The binder, an antibody Fv, covered a largely helical surface on a transcriptional regulator from Bacteroidota. The site took in parts of two helical stretches and the loops beside them, mixing acidic and basic side chains with exposed hydrophobic ones.

Target sequence: MKLVIVTAVEEFQKDVLKLFKNSNIQNFSSSDIDGHKNSAPVLMASSWFPGEKFGNESRLFFSFTNDENIDVLFLQIKEFNNQLETNNPIKAVVVPIEKFI

Starting design: VH: EVQLQESGPSLVKPSQTLSLTCSVTGDSDDLLFWSWIRKFPGNKLEYMGYINKNGKTNYHPSLKSRISITRDTSKNQYYLQLNSVTTEDTATYYCARPGLEYWGQGTSVTVSS VL: DIVLTQSPATLSVTPGDSVSLSCRASQSIDQFLHWYQQKSHESPRLLIKYAKYLQSGIPSRFSGSGSGTDFTLSINSVETEDFGMYFCQQSDSKLYTFGGGTKLEIK

Folding the sequences together gives this model.
Amino acid sequence: MKLVIVTAVEEFQKDVLKLFKNSNIQNFSSSDIDGHKNSAPVLMASSWFPGEKFGNESRLFFSFTNDENIDVLFLQIKEFNNQLETNNPIKAVVVPIEKFI
Amino acid sequence: EVQLQESGPSLVKPSQTLSLTCSVTGDSDDLLFWSWIRKFPGNKLEYMGYINKNGKTNYHPSLKSRISITRDTSKNQYYLQLNSVTTEDTATYYCARPGLEYWGQGTSVTVSS
Amino acid sequence: DIVLTQSPATLSVTPGDSVSLSCRASQSIDQFLHWYQQKSHESPRLLIKYAKYLQSGIPSRFSGSGSGTDFTLSINSVETEDFGMYFCQQSDSKLYTFGGGTKLEIK
Repeated sequence: MKLVIVTAVEEFQKDVLKLFKNSNIQNFSSSDIDGHKNSAPVLMASSWFPGEKFGNESRLFFSFTNDENIDVLFLQIKEFNNQLETNNPIKAVVVPIEKFI
Repeated sequence: EVQLQESGPSLVKPSQTLSLTCSVTGDSDDLLFWSWIRKFPGNKLEYMGYINKNGKTNYHPSLKSRISITRDTSKNQYYLQLNSVTTEDTATYYCARPGLEYWGQGTSVTVSS
Repeated sequence: DIVLTQSPATLSVTPGDSVSLSCRASQSIDQFLHWYQQKSHESPRLLIKYAKYLQSGIPSRFSGSGSGTDFTLSINSVETEDFGMYFCQQSDSKLYTFGGGTKLEIK
């Protein structure tokens, strides 16, 4: 079991929900977040937090799930970003879980 | 559920413009991109191009000089125009989102004098 | 363009046979390869996404394998409803391409 975190601009909220469903990720949590980036958008870290402060237009999604679901999710996100050609691609990270209760 | 239905003429004369409409019903106002695909006689499929939700298009290089894909978001309609058609453009035309389960039923178009 | 080459062009079999259909890509497409079935007068039906993930409602006798350039669709014990055209399609590039198809027909 691992933690997957997905961030996206608000306009992609329904898309993320569909990507989760198609990946068999049935249980997840989400929250509104503010995306911040500097004036140099080529930095990898800045692209992880999409949007502008004034937009307040991002969501964070997370789930505890298995590797197969995560693999499918990442393939779908890569395909989605490639086809949409947006300045605010969907971002995801997988984190191993050291402890939980 | 999203439903796609193609409409347009079944016969077009050479050198004319083929114009097709894809009508989308269901909850589609927040979705992604829409594609046009055609199947030639002999069962060969060709991905013609797409338009995404931001209005950006990408076309098959062999069609780039004569294809146009547009949309009217107020009508939930997506359009294909193919200029200067020849008999080699005779095909069944589909609107679709490849990689998803949603394809239209297809519309057969014959280019003939 | 990423060219997908399907082989064989036609595969004649008896119901109950097990078969494999090949799709080879002109460059690595990782796992971004999908399989479709199309029967006469029907729209294509998605069978398998990302080389190996069987779609909901598709019988378990269908399976997919491969990565990179070489991909296989396998049908274990072909049934009469399985006859038709099979296409592979890649989504690694912005413009999708399809293979030329394999016709699965009754011997």

Residues were numbered sequentially along each chain, not by an antibody scheme. Binder residues carry the label VH or VL. At the start, VL lay along the target helix running from Glu68 to Gln83, while VH met the end of that helix, the following Leu84 and Glu85, and Lys14 on the other helix.

No design was made or tested, and all structures and binding effects are computed predictions. Each trial was compared with the baseline, the best design up to that point.

## Trial 1

The modeled complex suggested that VH Asp27→Gln with VH Phe33→Asn left binding about unchanged. VH position 27 had no steady target contact in either form. VH Asn33 still packed against target Gln83, as the phenyl ring had, and added a hydrogen bond to it, while VH Asn52 took over a bond to the Gln83 backbone from VH Tyr50. These exchanges apparently evened out, and the baseline stayed.

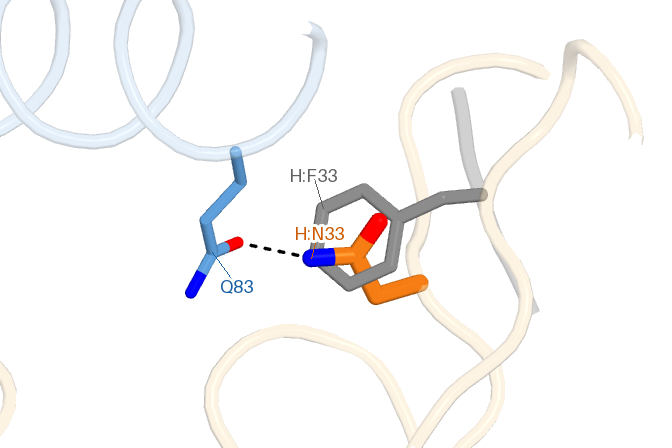
VH Phe33→Asn beside target Gln83, with the old side chain in gray, the new one in orange and target residues in blue. In every panel, a dashed line is a polar contact in that particular model; a bond that most other predictions lack is treated as absent in the text.

## Trial 2

Following VH Leu32→Arg and VL Tyr96→Ser, the complex showed impaired predicted binding. VH Arg32 still lay against target Phe80, but a charged side chain may suit that hydrophobic spot less well than leucine. The short VL Ser96 lost the tyrosine's packing on target Gln83, and VH Tyr50 and Asn52 also lost contacts. Either mutation could have been responsible, and neither was kept.

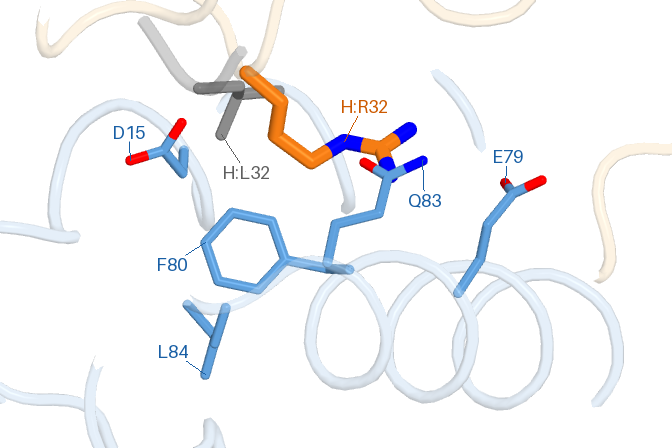
VH Leu32→Arg with target Asp15, Glu79, Phe80, Gln83 and Leu84.

## Trial 3

The variant with VH Lys56→Gln and VH Asn58→Arg gained predicted affinity. The salt bridge to target Glu85 moved from VH Lys56 to VH Arg58, which reached a residue that the shorter asparagine had only grazed. VH Gln56 kept packing on Glu85 and hydrogen-bonded to its backbone. Holding this loop by both side chain and backbone probably helped, and the two mutations entered the baseline together.

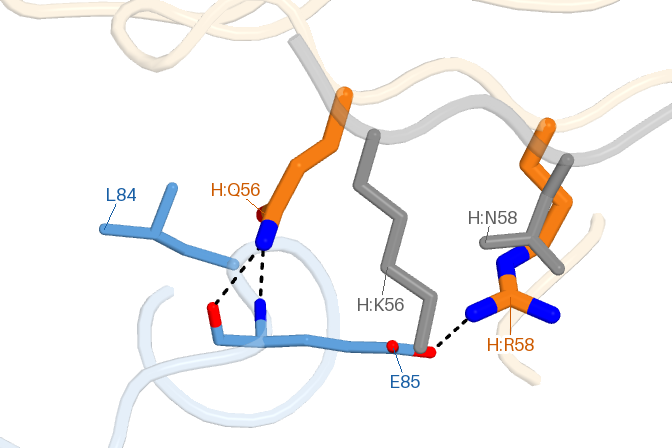
VH Lys56→Gln and Asn58→Arg beside target Leu84 and Glu85.

## Trial 4

Once VL Tyr50→Arg and VL Ser93→Gly were introduced, the binder became a far weaker one in the prediction, with no reliable pose. VL Tyr50 had packed on target Leu75, Gln76 and Glu79 and hydrogen-bonded to Glu79, whereas VL Ser93 had only brushed target Asn82 and Gln83. Losing the ring seemed the likelier cause, although glycine could also have loosened its loop. Both were discarded.

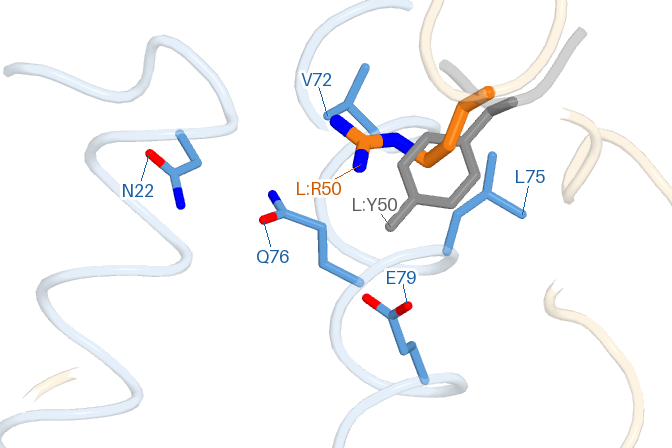
VL Tyr50→Arg with target Asn22, Val72, Leu75, Gln76 and Glu79.

## Trial 5

Modeling indicated that VL Tyr53→Pro loosened binding. The tyrosine had rested on target Glu68 and Val72, but proline scarcely reached Val72. Lost packing, proline's constraint on the backbone, or both could explain the result. The baseline kept its tyrosine.

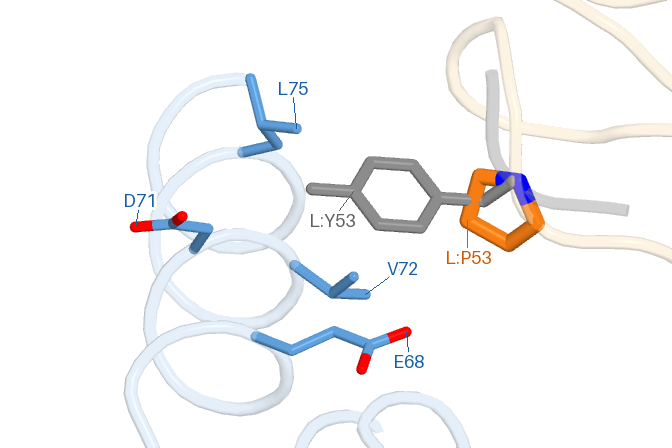
VL Tyr53→Pro opposite target Glu68, Asp71, Val72 and Leu75.

## Trial 6

After VL Phe32→Glu and VL Ser91→Thr, computed binding was impaired. VL Phe32 had covered target Leu75 and Lys78. Glutamate retained only the Leu75 contact and brought a negative charge close to target Glu79, probably an unfavorable pairing. VL Thr91 packed on Glu79 without the serine's hydrogen bond. New bonds from VL Asp92 to Lys78 and VL Tyr96 to Glu79 did not compensate, and the pair was dropped.

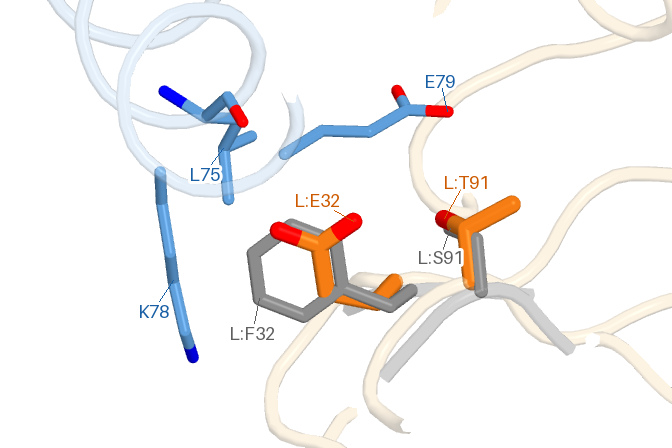
VL Phe32→Glu and Ser91→Thr with target Leu75, Lys78 and Glu79.

## Trial 7

The VL Lys94→Asn, VL Tyr96→Lys variant roughly kept its predicted affinity. It gave up VL Lys94's packing on target Asn82 and salt bridge with target Glu85, along with VL Tyr96's packing on target Gln83. Those contacts may have been dispensable, or offset by a new hydrogen bond from VL Lys49 to the backbone of target Asn22. The baseline was unchanged.

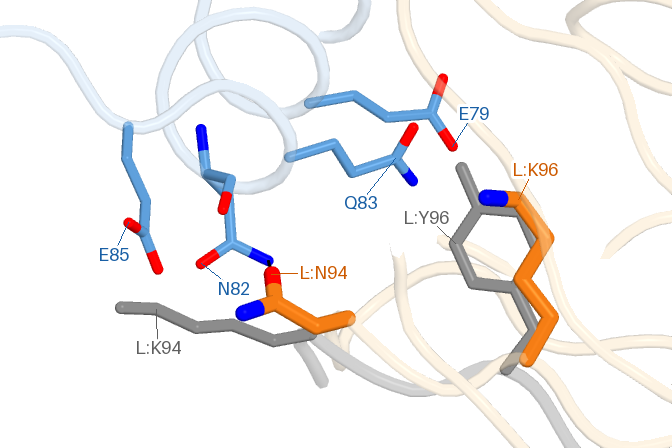
VL Lys94→Asn and Tyr96→Lys near target Glu79, Asn82, Gln83 and Glu85.

## Trial 8

With VH Asn52→His in place, the design became a tighter binder in the model. Histidine kept the packing on target Leu84 and traded a hydrogen bond to the target Gln83 backbone for one to target Asp15. Its polar ring thus linked the two parts of the site, and VH Leu32 and Phe33 gained packing on target Lys14 and Phe80, respectively. These gains apparently outweighed VH Lys53 losing a salt bridge with Asp15 and ending up near the like-charged Lys14. The mutation joined the baseline.

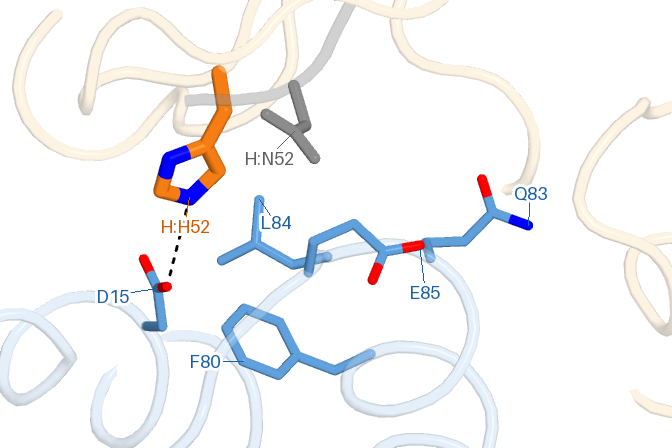
VH Asn52→His among target Asp15, Phe80, Gln83, Leu84 and Glu85.

## Trial 9

The modeled complex suggested that VL Ser91→His greatly loosened binding. Like serine, histidine packed on target Glu79 and hydrogen-bonded to it, so its own contacts did not explain the large loss. VL Tyr50 stopped packing on Glu79, and VL Lys94 lost a bond to the target Asn82 backbone, hinting that the bulkier ring crowded its neighbors. Serine was retained.

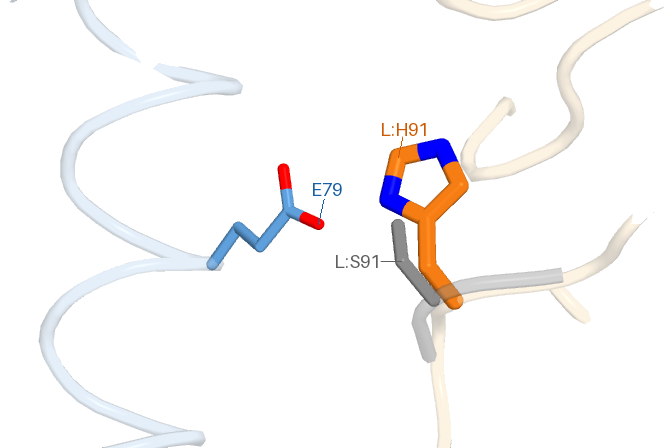
VL Ser91→His beside target Glu79.

## Trial 10

Following VH Asp30→Leu and VL Tyr50→Ala, predicted binding was weaker. The pose shifted, and VH Leu30 packed on target Lys18 and Lys21, where aspartate had only skimmed Lys18. VL Ala50 had none of the tyrosine's steady contacts, and VH Leu32 came away from target Lys14 and Asp15. This again suggested that VL Tyr50 anchored the pose, although its effect was not isolated. Neither mutation was kept.

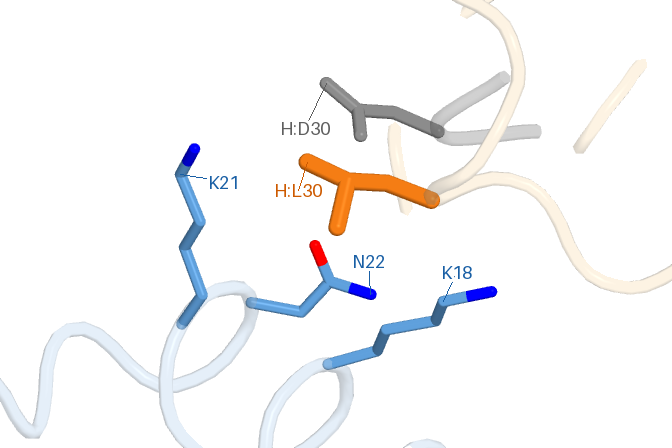
VH Asp30→Leu with target Lys18, Lys21 and Asn22, the old binder laid onto the new pose.

## Trial 11

The VH Leu31→His variant held about the same computed affinity. Leucine had made no steady contact, and histidine only just reached target Lys18. The position seemed too peripheral to matter much, and the baseline stood.

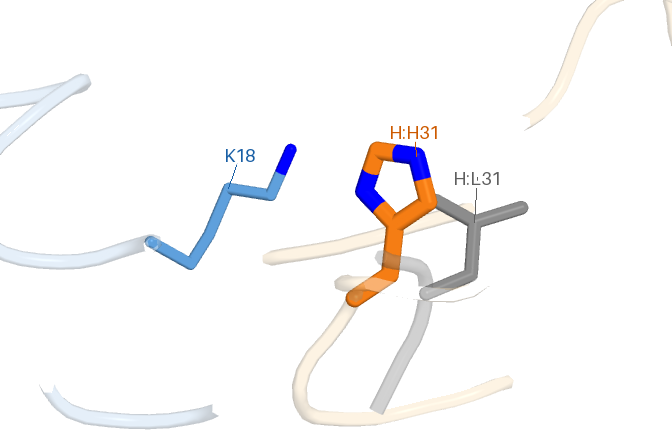
VH Leu31→His near target Lys18.

## Trial 12

Once VH Lys53→Ser and VH Pro98→Asp were introduced, the binder was predicted to bind more tightly. Serine made no steady contact but removed a positive charge near target Lys14. Unlike the proline, VH Asp98 engaged target Lys18, through packing and a salt bridge, and VH Glu101 formed a second bridge to that lysine. Both mutations plausibly improved the charge match with this basic patch, and they were carried forward together.

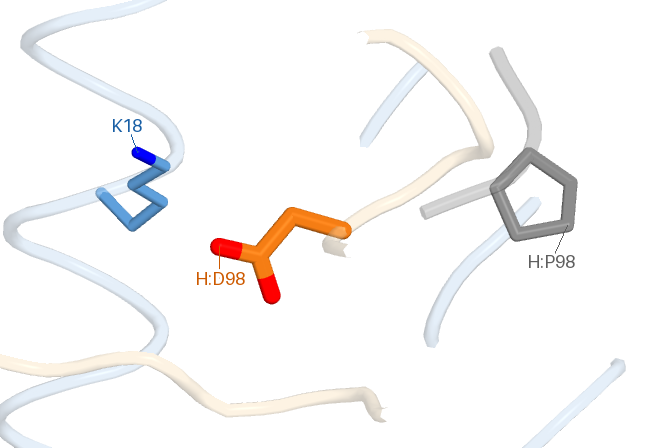
VH Pro98→Asp beside target Lys18, the old binder laid onto the new pose.

## Trial 13

Modeling suggested that VH Leu31→His with VL Ser91→Thr did not appreciably change binding. VH His31 picked up packing on target Lys14 as VH Leu32 lost it. VL Thr91 preserved both the packing and the hydrogen bond to target Glu79. This tolerance of threonine pointed to VL Glu32 as the likelier problem in trial 6. The baseline remained.

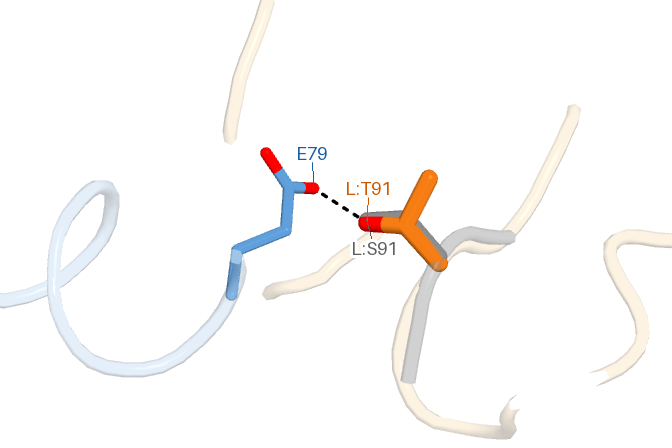
VL Ser91→Thr beside target Glu79.

## Trial 14

After VH Arg97→Glu and VL Tyr53→His, modeled binding was essentially unchanged. The positive charge of VH Arg97 near target Lys18 was gone, but glutamate made no steady contact, and VH Glu101 lost its bridge to Lys18. VL His53 held on to target Val72 while releasing Glu68. Gains and losses may have canceled, and neither mutation was adopted.

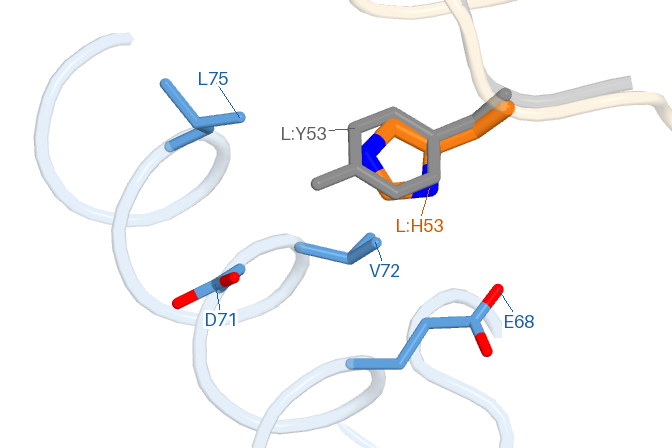
VL Tyr53→His opposite target Glu68, Asp71, Val72 and Leu75.

## Trial 15

The variant carrying VL Phe32→Ser and VL Tyr96→His lost predicted affinity. Serine gave up the phenyl ring's packing on target Leu75, Lys78 and Glu79, while VL His96 replaced packing on target Gln83 with a hydrogen bond. Since VL Tyr96 had been replaced without a net cost in trial 7, the missing phenylalanine was the more probable cause. Both were set aside.

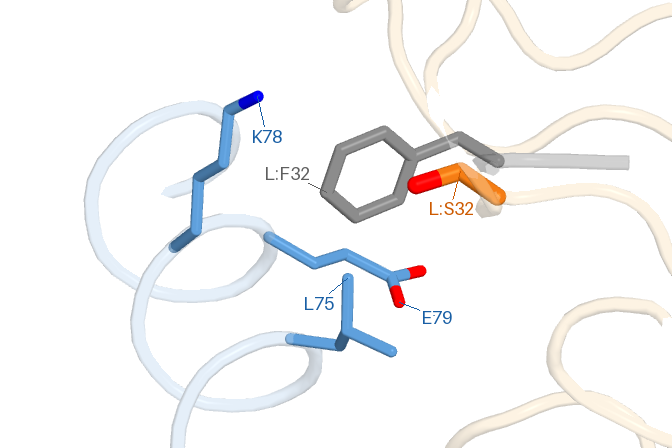
VL Phe32→Ser with target Leu75, Lys78 and Glu79.

## Trial 16

With VH Leu32→His and VH Tyr50→Leu, the design became a weaker binder in the prediction. VH His32 hydrogen-bonded to target Lys18 but lost the leucine's packing on Lys14, Asp15 and Lys18, which VH Leu31 only partly took over. VH Leu50, lacking a hydroxyl, lost the bond to the target Gln83 backbone, and the bridge from VH Glu101 to Lys18 also disappeared. Either mutation could have contributed, and neither was kept.

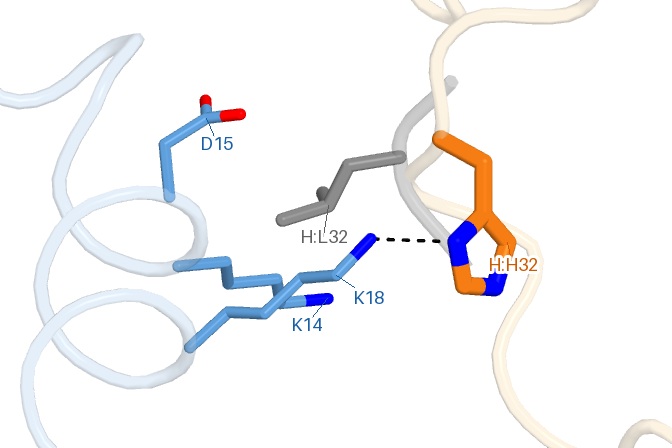
VH Leu32→His beside target Lys14, Asp15 and Lys18.

## What the predictions favored

The best design came from trial 12 and carried VH Asn52→His, Lys53→Ser, Lys56→Gln, Asn58→Arg and Pro98→Asp, with VL unchanged. It was predicted to bind far better than the starting design, with a confidently modeled interface.

Final design: VH: EVQLQESGPSLVKPSQTLSLTCSVTGDSDDLLFWSWIRKFPGNKLEYMGYIHSNGQTRYHPSLKSRISITRDTSKNQYYLQLNSVTTEDTATYYCARDGLEYWGQGTSVTVSS VL: DIVLTQSPATLSVTPGDSVSLSCRASQSIDQFLHWYQQKSHESPRLLIKYAKYLQSGIPSRFSGSGSGTDFTLSINSVETEDFGMYFCQQSDSKLYTFGGGTKLEIK

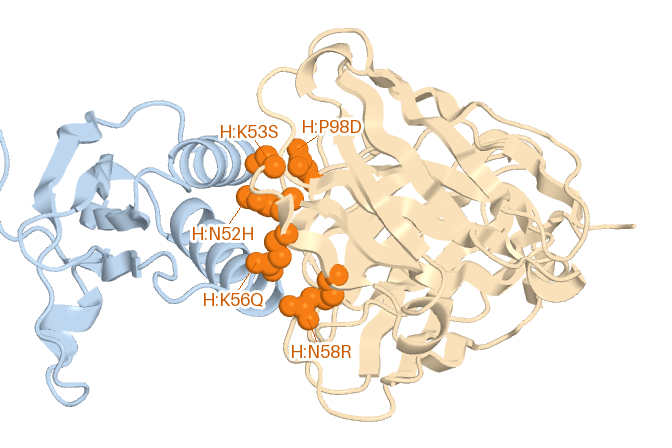
The whole final complex, with the target in pale blue, the binder in pale orange and side chains that differ from the start as orange spheres.

Along the target helix bearing Leu75 and Glu79, the predictions favored aromatic rings at VL 32 and 50, a ring able to reach target Val72 at VL 53, and a small hydroxyl side chain at VL 91 to bond with Glu79. VL 94 and 96 and VH 31 appeared more forgiving.

In VH, they favored Arg58 with Gln56 to hold target Glu85, His52 to link target Asp15 and Leu84, and Leu32 to pack on the helix bearing Lys14. Toward target Lys14 and Lys18, they preferred an uncharged VH 53 together with an acidic VH 98.

The changes to avoid, by these predictions, were a bulky residue at VL 91, proline at VL 53 and, judging from paired mutations, removal of the rings at VL 32 and 50, an added negative charge beside target Glu79, or a polar replacement for VH Leu32.